# Reviewing mutations in a minibinder against a DUF4843 protein

The binder covered a largely helical surface of a DUF4843 domain-containing protein from Odoribacteraceae, where an acidic stretch lay beside aromatic and aliphatic side chains.

Target sequence: MIEYGEGGEINFMSDYYLGQNSKPSWRDDVEKLHYEVNFGINPLGDSLLMDTLLIGVKISGIYADYPRKIVFTTKVPEQNALEVIYPDEYYVPADTGIAQFRILLKRPEIRNVEYTADLTFDYEKSDFKAGTAERQVFKLKVQNTVNMELWGTYKEEWDDYYSIFFGPYSETKARYLITKYGCTKLNEWAATDTFITQWITNVFYKDLEAYKANPANKPLIDENTGEWISIPKY

Starting binder: SAMRAEIAALEQRVNDGIDQMTDNSDRANRQKSHLRHAAKLVADQSKDPDLSDETLQSMINFGRALVDFVEAILAAQ

A model of the two together, with the target as the first chain:
């Protein structure tokens, strides 16, 4: 006979997340019990191996005067299963009803594919029972995707305008530019005085040439041509 | 300077070429707006008195590339 966790009821909270999309609001919204991250549209590029999610919980009922254990579980699909890492042992401190915990989301190896997981509680190994039914699952979606739409442009805009600055579009070129210049929103970056200054002094061309000249750097091959990416010189 | 005068003339050539374009679709109008904006920004930036001749030459080279791009559009219509 298995005794379930004693004490309070546990719920996921949406507004306890302090990550890159953190909002300073107390507002706790069931429809926001999800987290998404795209390693492709990210200024750290390939150097970002893990994303840190600070997941929040709220305990209802009588508080304990001792630390209470939480054990998370992960439910994943048969395909495109997200690898979730629980680096810590998780305890709600004594005399508290709100806690925040670090969970690591691994960068997907396969690009342009969505990976998912449902974060849940292991009630048998935790010192809590289920609270509100709608708050027992926190949904995770992770990808490593770069395309024109996510970057904030489209094919005709690139062909008619951006190709003057950068030459033909390729995902490899887009990933290089995003990582090198931190331009996660192309049209916003291109509207800055910094963009114009960099372009008129051939910084984009010179930076790519310096990248090519360093043997420690991975080749940047245009996936459409099989050749090195290029940036026009002016 | 002569280089700044050339940059201003290149902006004018871009705008004159855009005025000759007959396609008034939404796509074409967005392209015209982008090309005018690029030419104007280069011309405005060229007014900085501290720019090197190397930078001014790069601005000229870009202005010529904009003109070539506009002229290719005109040749195709």
């Amino acid at each position: 006979m298995i005794e379930y966790g004693e004490g309070g009821e546990i719920n996921f909270m949406s507004d306890y997340y302090l990550g890159q999309n953190s909002k300073p609001s107390w507002r706790d919204d069931v429809e926001k019990l999800h987290y998404e991250v795209n390693f492709g549209i990210n200024p750290l590029g390939d150097s970002l191996l893990m994303d840190t999610l600070l997941i929040g919980v709220k305990i209802s009922g009588i508080y304990a005067d001792y630390p209470r254990k939480i054990v998370f579980t992960t439910k994943v699909p048969e395909q495109n299963a997200l690898e979730v890492i629980y680096p810590d042992e998780y305890y709600v401190p004594a005399d508290t009803g709100i806690a925040q915990f670090r969970i690591l989301l691994k960068r997907p190896e396969i690009r342009n594919v969505e990976y998912t997981a449902d974060l849940t509680f292991d009630y048998e190994k935790s010192d809590f029972k289920a609270g509100t039914a709608e708050r027992q699952v926190f949904k995770l979606k992770v990808q490593n995707t770069v395309n024109m739409e996510l970057w904030g442009t489209y094919k005709e805009e690139w062909d008619d305008y951006y190709s003057i600055f950068f030459g033909p579009y390729s995902e490899t070129k887009a990933r290089y530019l995003i990582t090198k210049y931190g331009c996660t929103k192309l049209n916003e970056w291109a509207a800055t005085d910094t963009f114009i200054t960099q372009w008129i002094t051939n910084v984009f061309y010179k930076d790519l040439e310096a990248y090519k000249a360093n043997p420690a750097n991975k080749p940047l091959i245009d996936e459409n041509t099989g050749e090195w990416i290029s940036i026009p010189k002016y | 300077s002569a280089m700044r005068a050339e940059i201003a003339a290149l902006e004018q050539r871009v705008n004159d070429g855009i005025d000759q374009m007959t396609d008034n679709s939404d796509r074409a109008n967005r392209q015209k707006s982008h090309l005018r904006h690029a030419a104007k920004l280069v011309a405005d930036q060229s007014k900085d008195p501290d720019l090197s001749d190397e930078t001014l030459q790069s601005m000229i080279n870009f202005g010529r590339a904009l003109v070539d791009f506009v002229e290719a559009i005109l040749a195709a219509q």

The binder's second and third helices faced the target's acidic E156, E157 and D160 and its hydrophobic Y161, I164, F165, I196, W199, I200 and Y234. Throughout, residues numbered up to 77 are the binder's and higher ones the target's.

All structures and binding changes came from computer prediction, with no laboratory measurement. Each step mutated the incumbent, the best design so far, and was compared with it.

## Step 1: R27->N and F62->M

This variant was predicted to bind worse and was discarded. R27 had formed a salt bridge with target D160, while F62 had nestled among I164, F165, W199 and Y234. The variant could not be placed reliably, and losing either the charge or the ring might have been responsible.

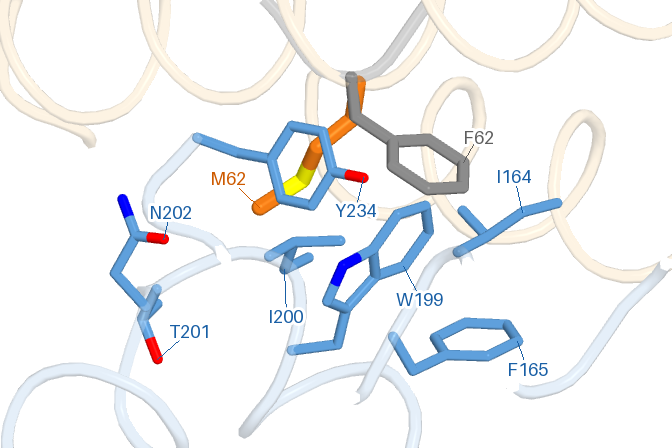
F62->M near target I164, F165, W199 and Y234, with the old side chain gray, the new one orange and target residues blue. Only one of the repeated predictions is pictured each time, with dashes for its possible hydrogen bonds; only those that persist from model to model count as bonds in the text.

## Step 2: G63->A and F69->R

The pair was expected to make a far stronger binder and became the incumbent. F69 had rested against target D160 and I164. Arginine kept the I164 contact and hydrogen-bonded to S163 and the backbone of D159 and D160, probably suiting this polar edge better. Position 63 made no lasting contact either way, though alanine may have steadied the helix.

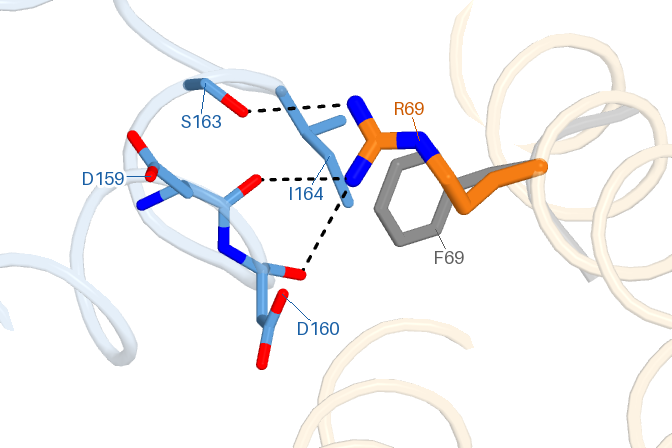
F69->R beside target D159, D160, S163 and I164.

## Step 3: A38->Y and A65->F

Predicted binding was far worse, and both mutations were dropped. A38 had only grazed target Y161, and A65 had lain against Y234. No dependable pose emerged, so crowding by one or both rings remained a guess.

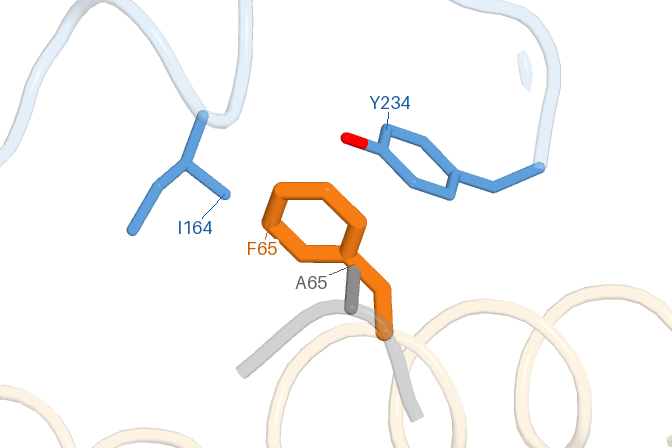
A65->F beside target I164 and Y234.

## Step 4: N61->I and R69->F

A much weaker binder was expected, so the incumbent stayed. Isoleucine touched target Y234 as N61 had. Phenylalanine retained I164 but could not make arginine's hydrogen bonds, the likelier cause given step 2.

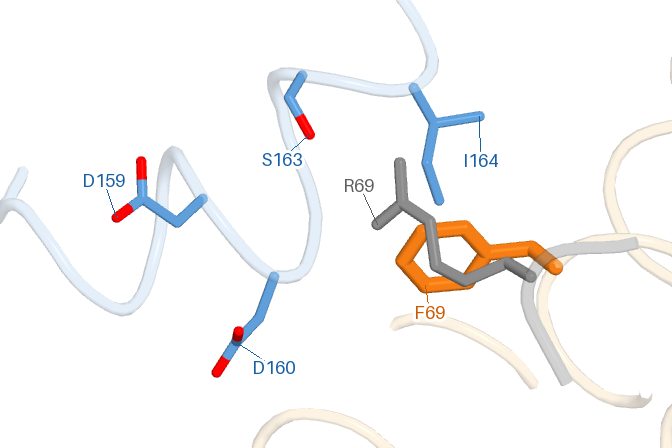
R69->F beside target D159, D160, S163 and I164.

## Step 5: H37->F and M59->Y

The variant was predicted to bind far worse and was set aside. F37 brushed target I196 and, like the histidine, Y161, while Y59 took over methionine's contact with I200. Nearby, Q45 left I196, T55 left I200, and E54 lost its salt bridge to K206, suggesting that added bulk disturbed this end of the interface.

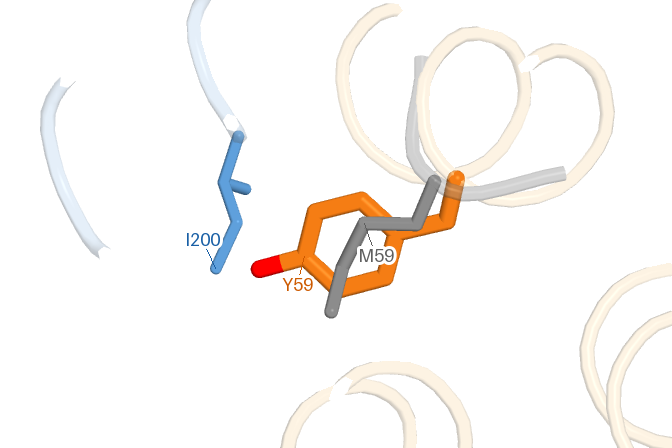
M59->Y beside target I200.

## Step 6: Q31->I and L35->R

Predicted binding stayed about level, and neither mutation was kept. I31 extended glutamine's contact with target D160 to E156 and E157. R35 hydrogen-bonded to the D160 backbone, where leucine had merely skimmed I164. The pose shifted, however, and R27 traded E156 and its D160 salt bridge for Y154, so gains and losses may have cancelled.

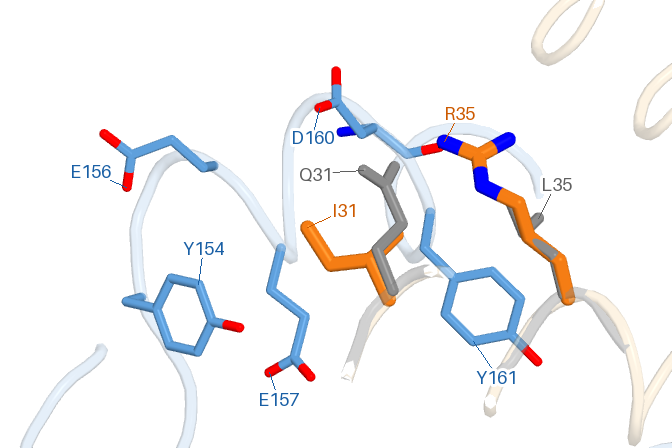
Q31->I and L35->R near target E156, E157 and D160, with the old binder overlaid on the new pose.

## Step 7: R27->V and Q31->E

These mutations were expected to give a far weaker binder and were rejected. R27 and Q31 had both contacted target D160. The variant had no trustworthy pose, but removing a positive charge and adding a negative one plausibly disfavored this acidic patch.

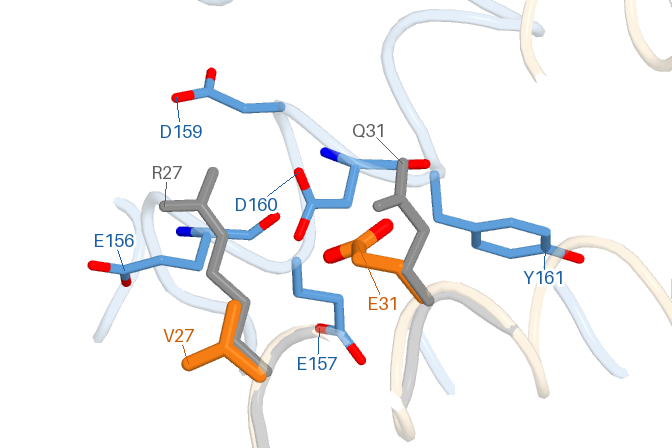
R27->V and Q31->E near target E156, E157 and D160, with the variant overlaid on the earlier pose.

## Step 8: D23->A and A38->I

This design was predicted to bind better and replaced the incumbent. Where A38 had scarcely reached target Y161, isoleucine fitted against Y161, F165 and W199, apparently filling a hydrophobic gap. Loop position 23 had no persistent contact before or after, although its contribution was not separated out.

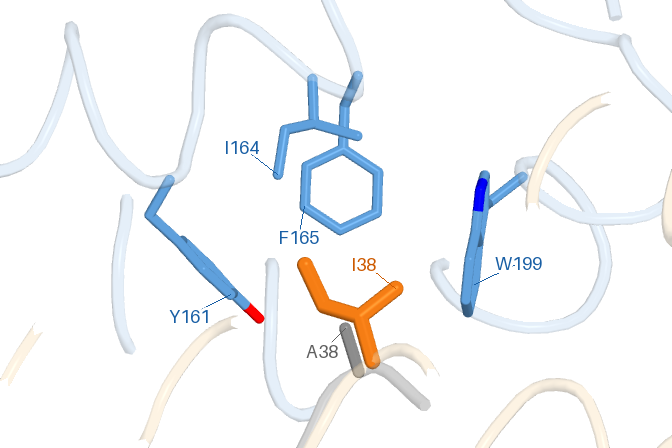
A38->I among target Y161, I164, F165 and W199.

## Step 9: H34->K and Q45->R

The variant was expected to bind about as well, leaving the incumbent in place. K34 preserved histidine's contact with target Y161 and formed a salt bridge with E157. R45 preserved glutamine's contact with I196 and paired with D193. Such ion pairs may barely repay the cost of shedding water.

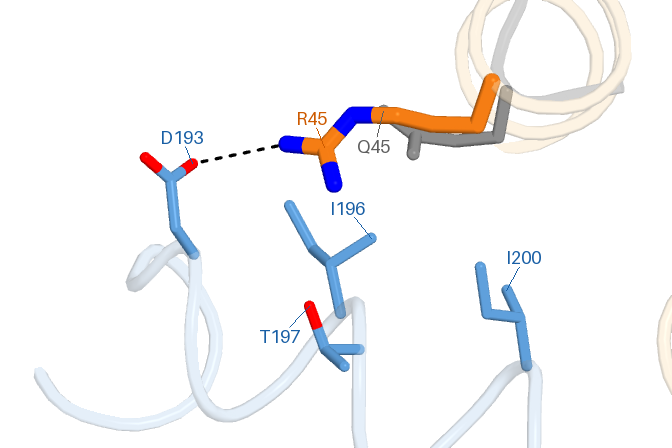
Q45->R near target D193, I196, T197 and I200.

## Step 10: Q20->E and Q31->R

Binding was predicted to be much worse, and the pair was abandoned. Position 20, in the first helix, had no stable target contact in either form. R31 added a salt bridge to glutamine's contact with target D160, but R27 lost both E156 and D160, and L41 left W199. The arginines may have competed, and R30's new bonds to E157 and N187 evidently did not compensate.

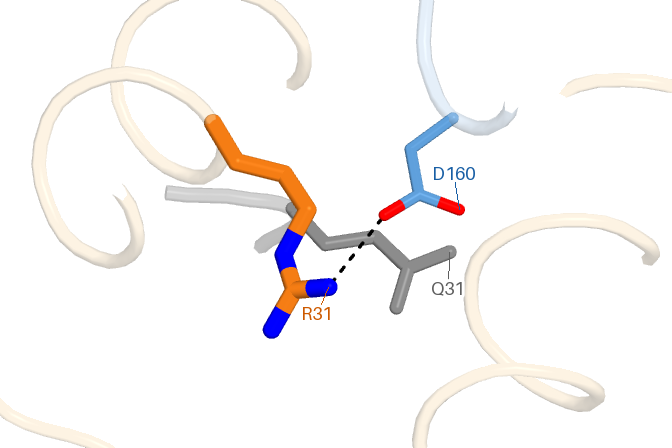
Q31->R beside target D160.

## Step 11: A8->E and H34->K

A weaker binder was expected, and the incumbent remained. Position 8, in the first helix, made no regular contact, while K34 again touched target Y161 and paired with E157. Farther away, Q45, E54 and T55 lost their partners, which the local changes did not explain.

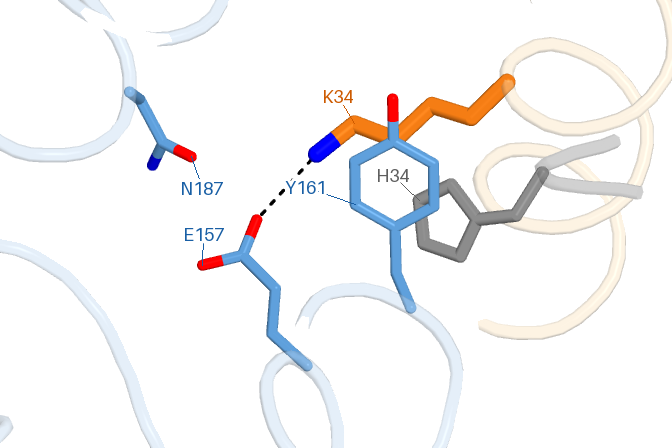
H34->K near target E157, Y161 and N187.

## Step 12: I38->A and R69->H

The variant was predicted to bind far worse and went no further. Alanine gave up the snug fit against target Y161, F165 and W199. The shorter H69 lost the hydrogen bonds to D159 and S163 and only brushed D160 and I164. Both losses probably mattered, in unknown proportions.

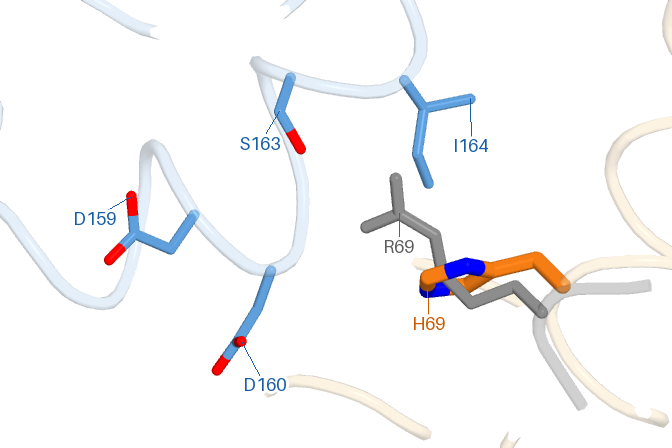
R69->H beside target D159, D160, S163 and I164.

## Step 13: A8->E and Q45->R

Expected binding hardly changed, so neither mutation was adopted. E8 again found no partner. R45 kept target I196, reached I200 and paired with D193, as in step 9 without a net gain.

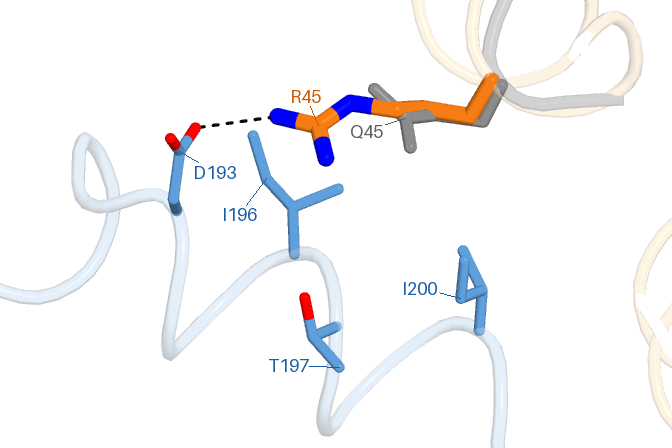
Q45->R near target D193, I196, T197 and I200.

## Step 14: H34->M and H37->Y

The variant was predicted to bind much like the incumbent, which was retained. M34 leaned on target Y161 and Y37 just grazed it, as the respective histidines had, suggesting some tolerance at both positions.

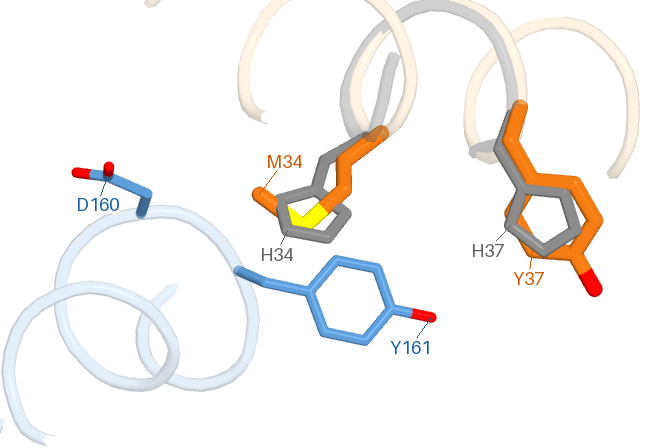
H34->M and H37->Y near target D160 and Y161.

## Step 15: F62->I and L66->M

Neither a stronger nor a weaker binder was expected, and the incumbent held. I62 maintained phenylalanine's contacts with target W199 and Y234 and added I200, while M66 replaced leucine against I164. I38 moved from F165 to I164, and L41 and V42 left W199, so the hydrophobic contacts seemed to rearrange without improving.

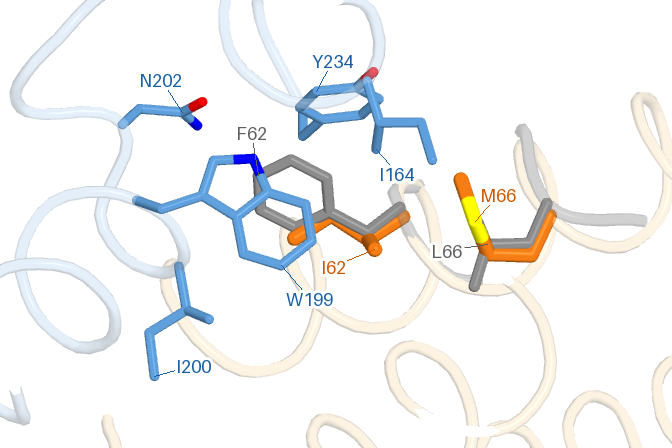
F62->I and L66->M near target I164, W199, I200 and Y234.

## Step 16: R27->E and F62->T

Predicted binding was far worse, and the variant was discarded. Glutamate reversed the charge that had paired with target D160, and threonine offered less hydrophobic surface for W199 and Y234. With no credible pose, both explanations remained tentative.

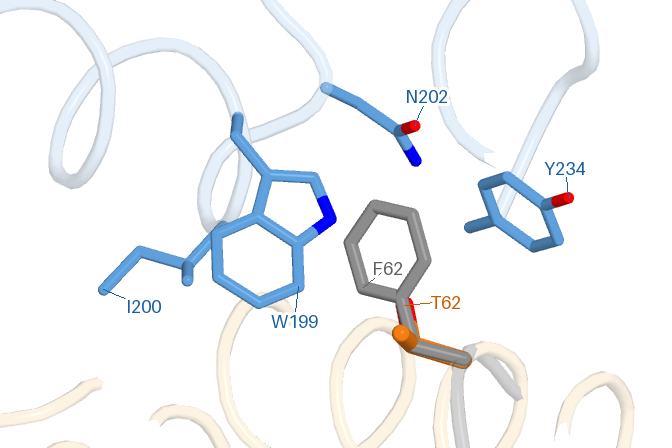
F62->T near target W199, I200 and Y234, with the variant overlaid on the earlier pose.

## The final design

The best design came from step 8 and carried D23->A, A38->I, G63->A and F69->R. It had a confidently modelled interface and was predicted to bind far better than the start.

Final binder: SAMRAEIAALEQRVNDGIDQMTANSDRANRQKSHLRHIAKLVADQSKDPDLSDETLQSMINFARALVDRVEAILAAQ

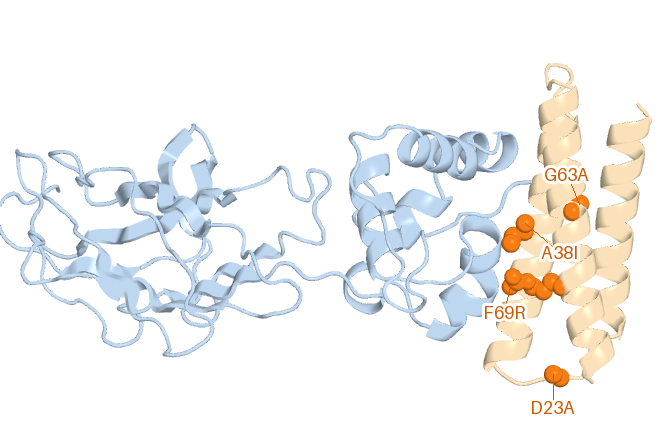
The final complex, with the target pale blue, the binder pale orange and side chains that differ from the start as orange spheres.

## What this target wants

The predictions favored a hydrophobic center flanked by arginines, although paired mutations left individual credit uncertain. At binder position 38 they favored isoleucine against target Y161, F165 and W199. Position 62 accepted phenylalanine, or isoleucine alongside M66, against W199 and Y234. Binder L41, V42, M59, A65 and L66 completed the nonpolar face, while E54 paired with target K206 and S58 hydrogen-bonded to N202 and Y234.

At the acidic edge, the favored residues were R69, donating hydrogen bonds to target S163 and the D159 backbone, and R27, paired with D160. Every variant replacing either was predicted to bind worse.

The predictions argued against charged residues at binder position 31 and against the aromatic pairs tried at 38 and 65 or at 37 and 59. Extra salt bridges from positions 34 and 45 brought no predicted benefit.